Changing a minibinder against a universal stress protein

The target is a universal stress protein: MPVVMIHRSSRADAAALEAAQELSRERGDLLLILATGSGTHAENASELEQRVFEDQLKHQLAPDTQWQATLIPPGADAVDTLIEHVHTLRPSTVVVGTRHRSTVGKLIFGHDLQRLLVDIEVPILLVKPAKQDGH

The starting binder is: MAEYYRVRFEGSDDVQYAILLEIDGKEFAVINIGERNMLALEISEFNLLMERITEEEFREAVRRLR

Predicted starting complex, target first:
Amino acid sequence: MPVVMIHRSSRADAAALEAAQELSRERGDLLLILATGSGTHAENASELEQRVFEDQLKHQLAPDTQWQATLIPPGADAVDTLIEHVHTLRPSTVVVGTRHRSTVGKLIFGHDLQRLLVDIEVPILLVKPAKQDGH
Amino acid sequence: MAEYYRVRFEGSDDVQYAILLEIDGKEFAVINIGERNMLALEISEFNLLMERITEEEFREAVRRLR
């Protein structure tokens, strides 16, 4: 069963990718990175968009991580499309970045993340963005 | 609305800390693991042992993760 990471072009995606890599390597599972594309109908635009996405990910992922990336057409509702695709993949865990807006003891989830929680039937690893200057 | 729990999986000695979240009639434990990670899971699907704790107890436990 793969580890699936939902990539949302958010500030948290880098940290979420790092966590998803670690989980996939610990389990010996393929990492599937899933995002919606722009929905452009120009010929070859989706293939170019896919290659750009893969190049970005290649710079963020360790060479020994076994991964694949997929941009899916957004359809009428990008979140529904992502949820449907996740169901077909039958993941063990879904990884997604979340905004860094929590105080200790308070959770604030956007509407899209709430939809993911309700409709994705497996555990979801939520990852906050890394601090800028680390430690 | 926010309720705080000390949790562990049945059969595990590892104690973790969670906020209860209800969305559309489903209950989720949002478990803090490590500094930046939380694991969200639907409570009915897992064998969790849960004990309600105060917000202050939760805050102290989460601070030790950071």

All structures and binding effects here are inferred by computation, not observed.

Round 1 makes the binder changes L21K, I23V, V30T and L41I, and computed binding is far weaker. In the baseline, binder Leu21, Ile23 and Val30 cover a largely hydrophobic target patch including Leu107, Phe109 and Leu117. Charged, polar or smaller side chains probably suit it poorly, but the variant cannot be placed reliably, so its contacts are unknown.

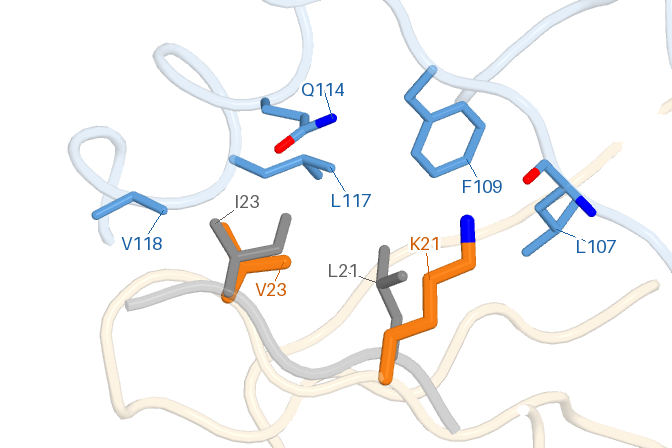
I23V and L21K overlaid on the baseline pose near target Phe109 and Leu117, with old side chains gray, new ones orange and target residues blue. Only one of the repeated predictions is pictured each time, with dashes for its possible hydrogen bonds; the text counts only contacts that most of the models share.

Round 2 tries E27F, R36K, M38F and R59A, which seem to strongly disfavor complex formation. No dependable pose emerges. Binder Met38 lies against target Leu107 and Leu126, where a rigid ring may fit badly, and alanine cannot reproduce binder Arg59's hydrogen bond to the target Val104 backbone.

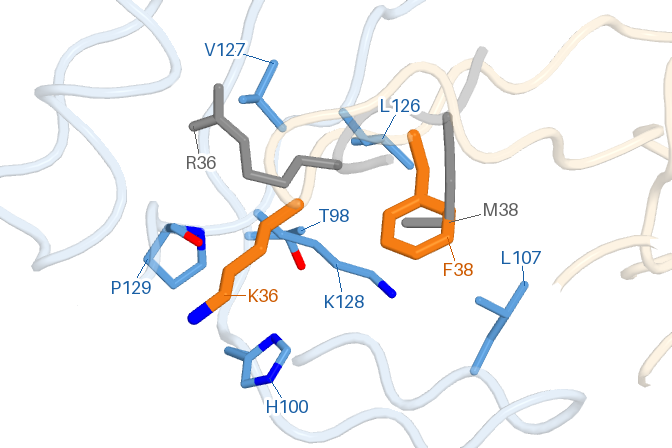
M38F and R36K overlaid on the baseline pose near target Leu107, Leu126 and Lys128.

Round 3, R36V with R59E, is likely a major setback. Binder Arg36 pairs its backbone with target Lys128, while binder Arg59 meets target Val104. Losing positive charge could matter, but with no trustworthy model of the complex, the cause stays open.

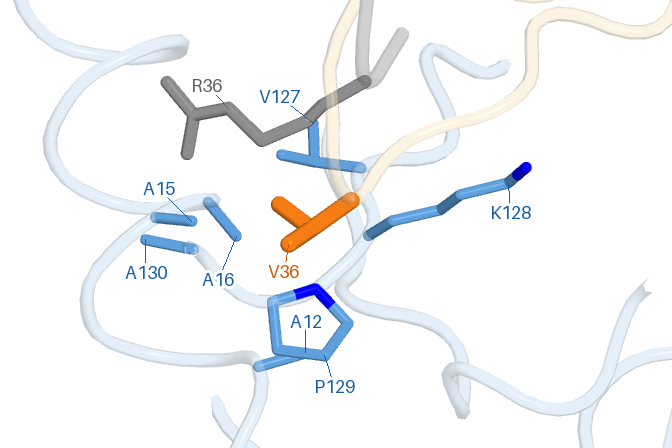
R36V overlaid on the baseline pose near target Lys128 and Ala130.

Round 4's variant, L21P, M38R, L39I and R66E, is predicted to be a much weaker binder. Its placement is uncertain. Proline may disrupt the binder strand facing target Phe109, and binder Arg38 would bring charge beside target leucines.

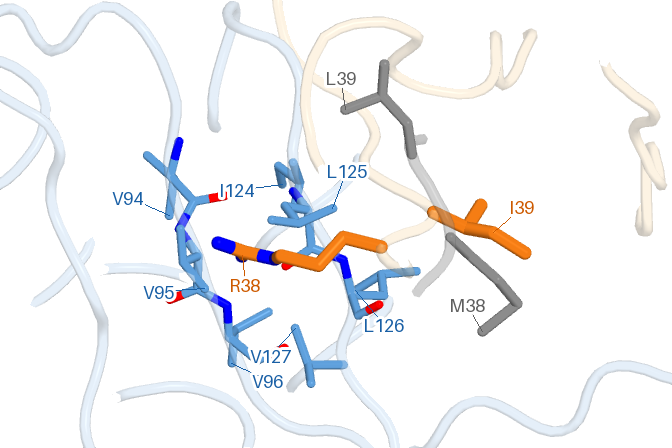
M38R and L39I overlaid on the baseline pose near target Leu125 and Leu126.

Round 5 pairs R59W with R66Y, and the prediction is affinity-neutral. Binder Trp59 gives up arginine's hydrogen bond but rests against target Val104 and Gly105, perhaps an even trade. Binder Tyr66 finds no lasting contact. The starting design remains the baseline.

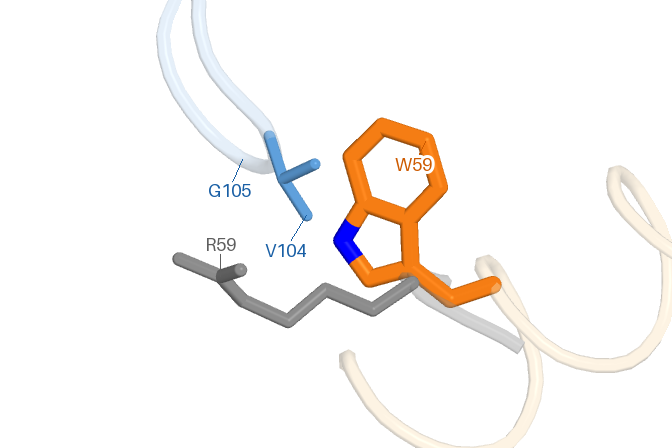
R59W beside target Val104 and Gly105.

Round 6's variant, I19S, K26W, A40M and R66F, behaves in the model as a severely compromised binder. No clear pose remains. Serine would shrink binder Ile19's hydrophobic contact with target Gly105 and Leu107, and methionine might crowd the spot where binder Ala40 pairs with target Ile124.

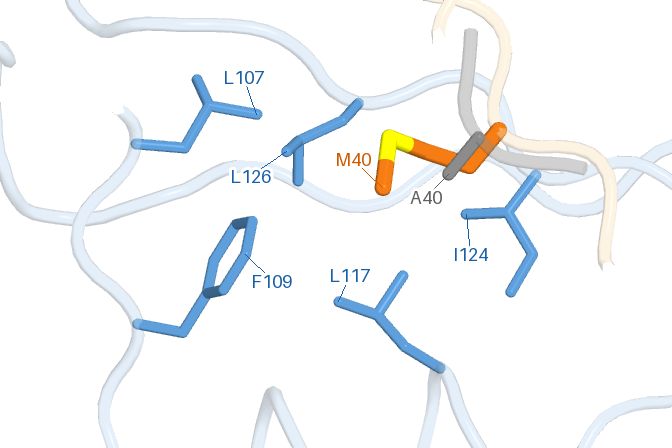
A40M among target Phe109, Leu117, Ile124 and Leu126.

Round 7 introduces A2Q and E45K, and computed binding is tighter. Neither loop position had a steady partner before. Now binder Gln2 touches target Lys106 and hydrogen-bonds to the target Leu107 backbone, while binder Lys45 forms a salt bridge with target Glu121, which glutamate may have repelled. Either could explain the gain, and both enter the baseline.

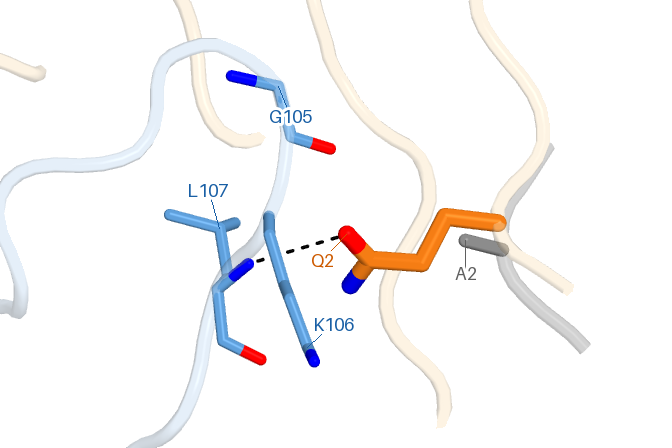
A2Q beside target Gly105, Lys106 and Leu107.

Round 8 tests Y4S and R36L, which seem to leave complex formation about the same. Binder Ser4 loses tyrosine's contacts with target Gly105. Binder Leu36 keeps the backbone bond to target Lys128 and adds packing there. These effects may be small or may cancel, and neither change is kept.

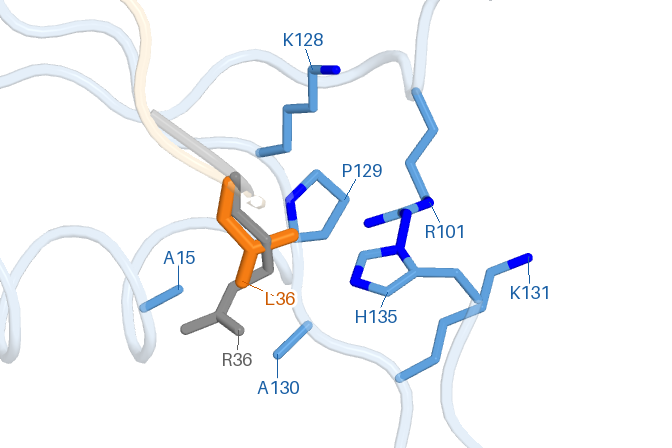
R36L beside target Lys128 and Ala130.

Round 9, with R36I, L39Y, A40Y and F58L, is likely a large step backward. The complex cannot be modelled confidently. Binder Leu39 and Ala40 run along target Pro123 to Leu125, so bulky tyrosines might obstruct the strand pairing.

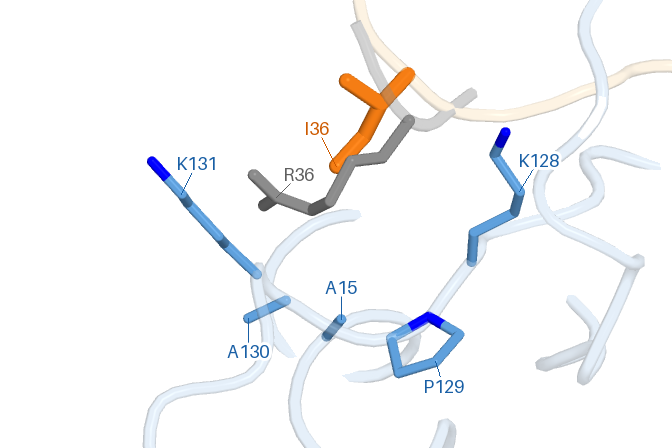
R36I overlaid on the baseline pose near target Lys128 and Ala130.

Round 10's variant, M38L with K45P, is expected to be a weaker binder than the baseline. Binder Leu38 retains the backbone bond to target Leu126 but no longer reaches target Leu107, and binder Pro45 forfeits the salt bridge. Either loss could contribute.

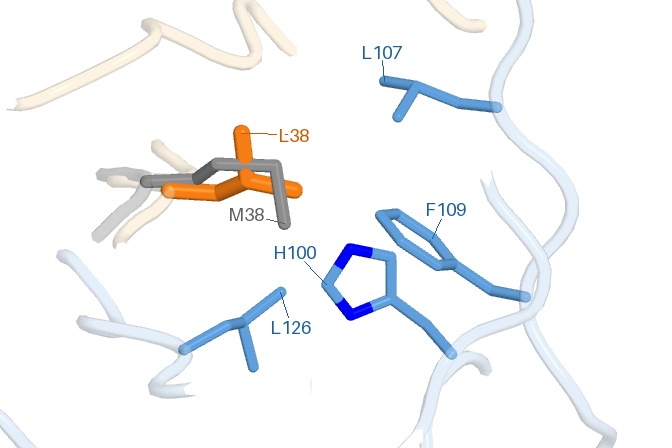
M38L among target His100, Leu107, Phe109 and Leu126.

Round 11 combines N37E and R66P, predicted to be sharply affinity-reducing. Binder Asn37 lies against target Leu125, possibly a poor neighbor for a charge, while binder Arg66 has no stable contact to lose. Without a credible pose, this reading is tentative.

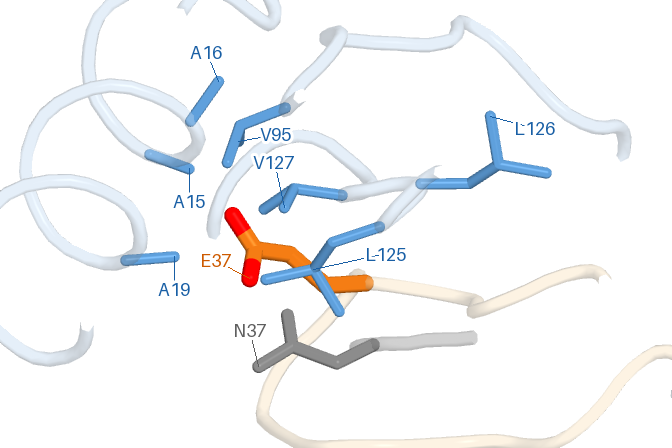
N37E overlaid on the baseline pose near target Leu125 and Val127.

Round 12's variant, Q2Y with R36E, behaves computationally much like the baseline and is not kept. Binder Tyr2 preserves the hydrogen bond to target Leu107. Binder Glu36 keeps its backbone pairing and gains a salt bridge with target Arg101, perhaps offset by binder Met38 leaving target His100 and Leu107 for Phe109.

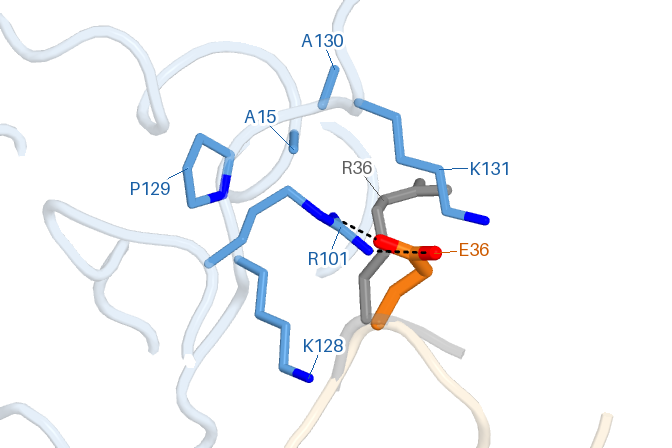
R36E beside target Arg101 and Lys128.

Round 13 applies I23R and K45L, and computed binding is far weaker. Binder Arg23 hydrogen-bonds to target Gln114 but loses isoleucine's contact with target Leu117. Binder Leu45 touches target Glu121 without pairing with its charge. Both changes plausibly mismatch their surroundings, one too polar and the other too hydrophobic.

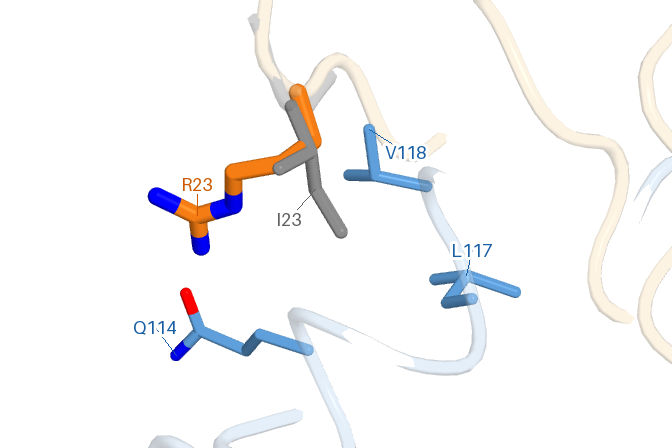
I23R beside target Gln114, Leu117 and Val118.

Round 14 brings Q2M, L39Y, F46M and F58L, which seem to greatly disfavor the complex. Binder Met2 lacks glutamine's hydrogen bond, binder positions 39 and 46 both release target Pro123, and position 58 shifts from target Gly105 to Val104. Uncovering the proline's nonpolar ring may be part of the cost.

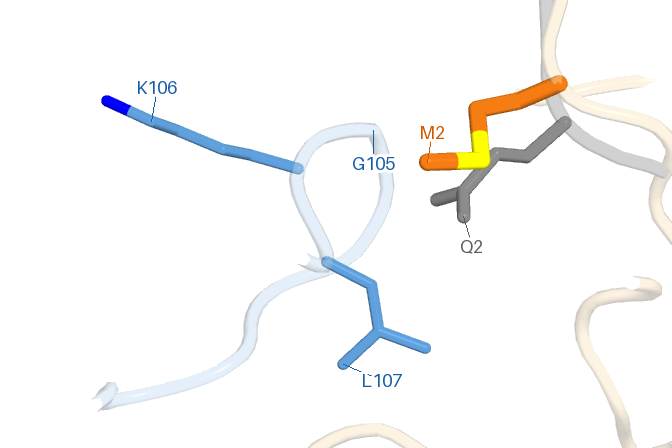
Q2M beside target Lys106 and Leu107.

Round 15, with I23M, F28M, I33M and V62T, is likely a wash. Binder Met23 keeps isoleucine's contacts and also reaches target Phe109, while the other changed positions loosen or lose theirs. Those contacts may be dispensable or compensated. The baseline stands.

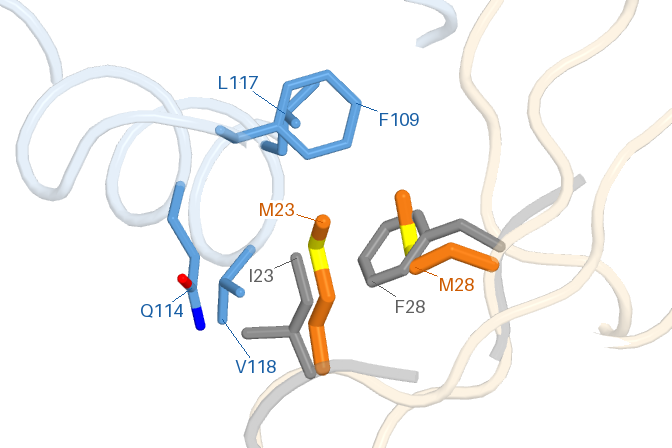
I23M and F28M beside target Phe109, Leu117 and Val118.

Round 16's variant, F28I, E35K, M38Q and E42H, is predicted to be a stronger binder. Binder Glu42 had no steady contact, but His42 hydrogen-bonds to the target backbone at Leu117, Val118 and Ile120. Removing the acid may also ease repulsion from target Glu121, which now forms a salt bridge with binder Lys26. Binder Ile28 and Gln38 pack less widely than their predecessors, though Gln38 keeps its backbone pairing, and Lys35 stays free. His42 is a plausible contributor but is not tested alone. All four changes join the baseline.

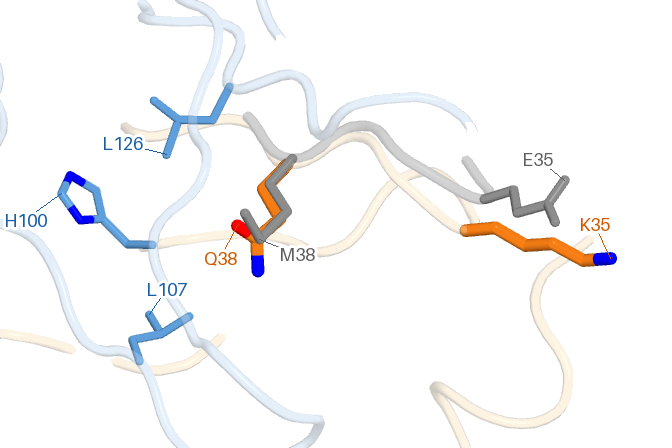
M38Q and E35K with target His100, Leu107 and Leu126.

Round 17 makes Q2L, D24S, F58L and V62I, predicted to be strongly affinity-reducing. Leucine cannot supply binder Gln2's side-chain hydrogen bond, and the other changes alter residues touching target Val118, Gly105 and Val104. The new pose is too uncertain to show which matters.

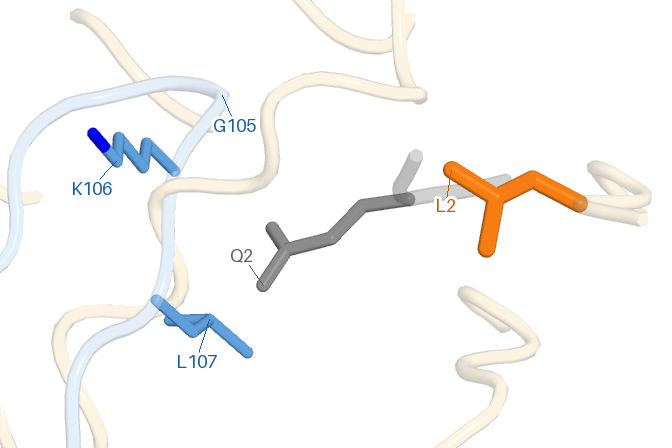
Q2L overlaid on the baseline pose near target Lys106 and Leu107.

Round 18's variant, L21T, D24H, K45I and F46L, behaves in the model as a badly compromised binder. The pose shifts, and the changed positions lose their hold on target Leu107, Phe109, Val118, Glu121 and Pro123. Binder Lys26's salt bridge also disappears. Losing packing and charge pairing together probably explains the drop.

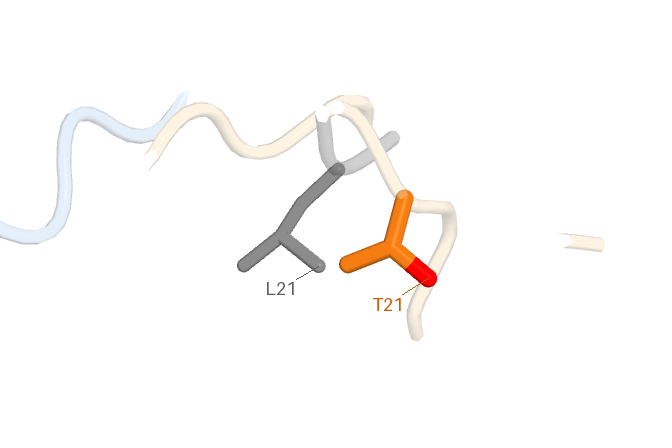
L21T, with the old binder overlaid on the new pose.

The best predicted design comes from round 16 and carries A2Q, F28I, E35K, M38Q, E42H and E45K: MQEYYRVRFEGSDDVQYAILLEIDGKEIAVINIGKRNQLALHISKFNLLMERITEEEFREAVRRLR

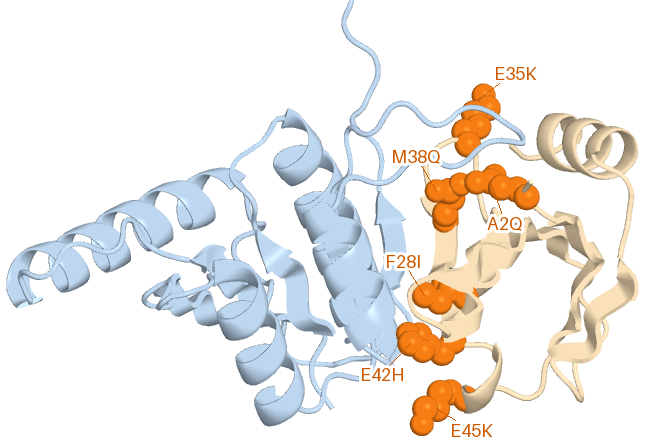
The final complex, with the target pale blue, the binder pale orange and side chains that differ from the start as orange spheres.

The predictions favor a binder whose residues 36, 38 and 40 pair backbone to backbone with target Lys128, Leu126 and Ile124. Side chains can vary here: position 36 accepts arginine, leucine or glutamate, and 38 methionine or glutamine. They also favor hydrophobic binder residues at 19, 21, 23 and 30 against the target surface around Leu107, Phe109 and Val118, with binder Leu39, Leu41 and Phe46 covering target Pro123, and binder Phe58 over target Gly105.

Around this core, the favored design offers hydrogen bonds to the target backbone from binder Gln2 and His42, and positive charge toward target Glu121 from binder Lys26 and Lys45. Because changes come in groups, individual warnings are inferences, but the predictions argue against charge at binder positions 21 and 23, bulk at 40, proline within a strand, and giving up the lysine at 45.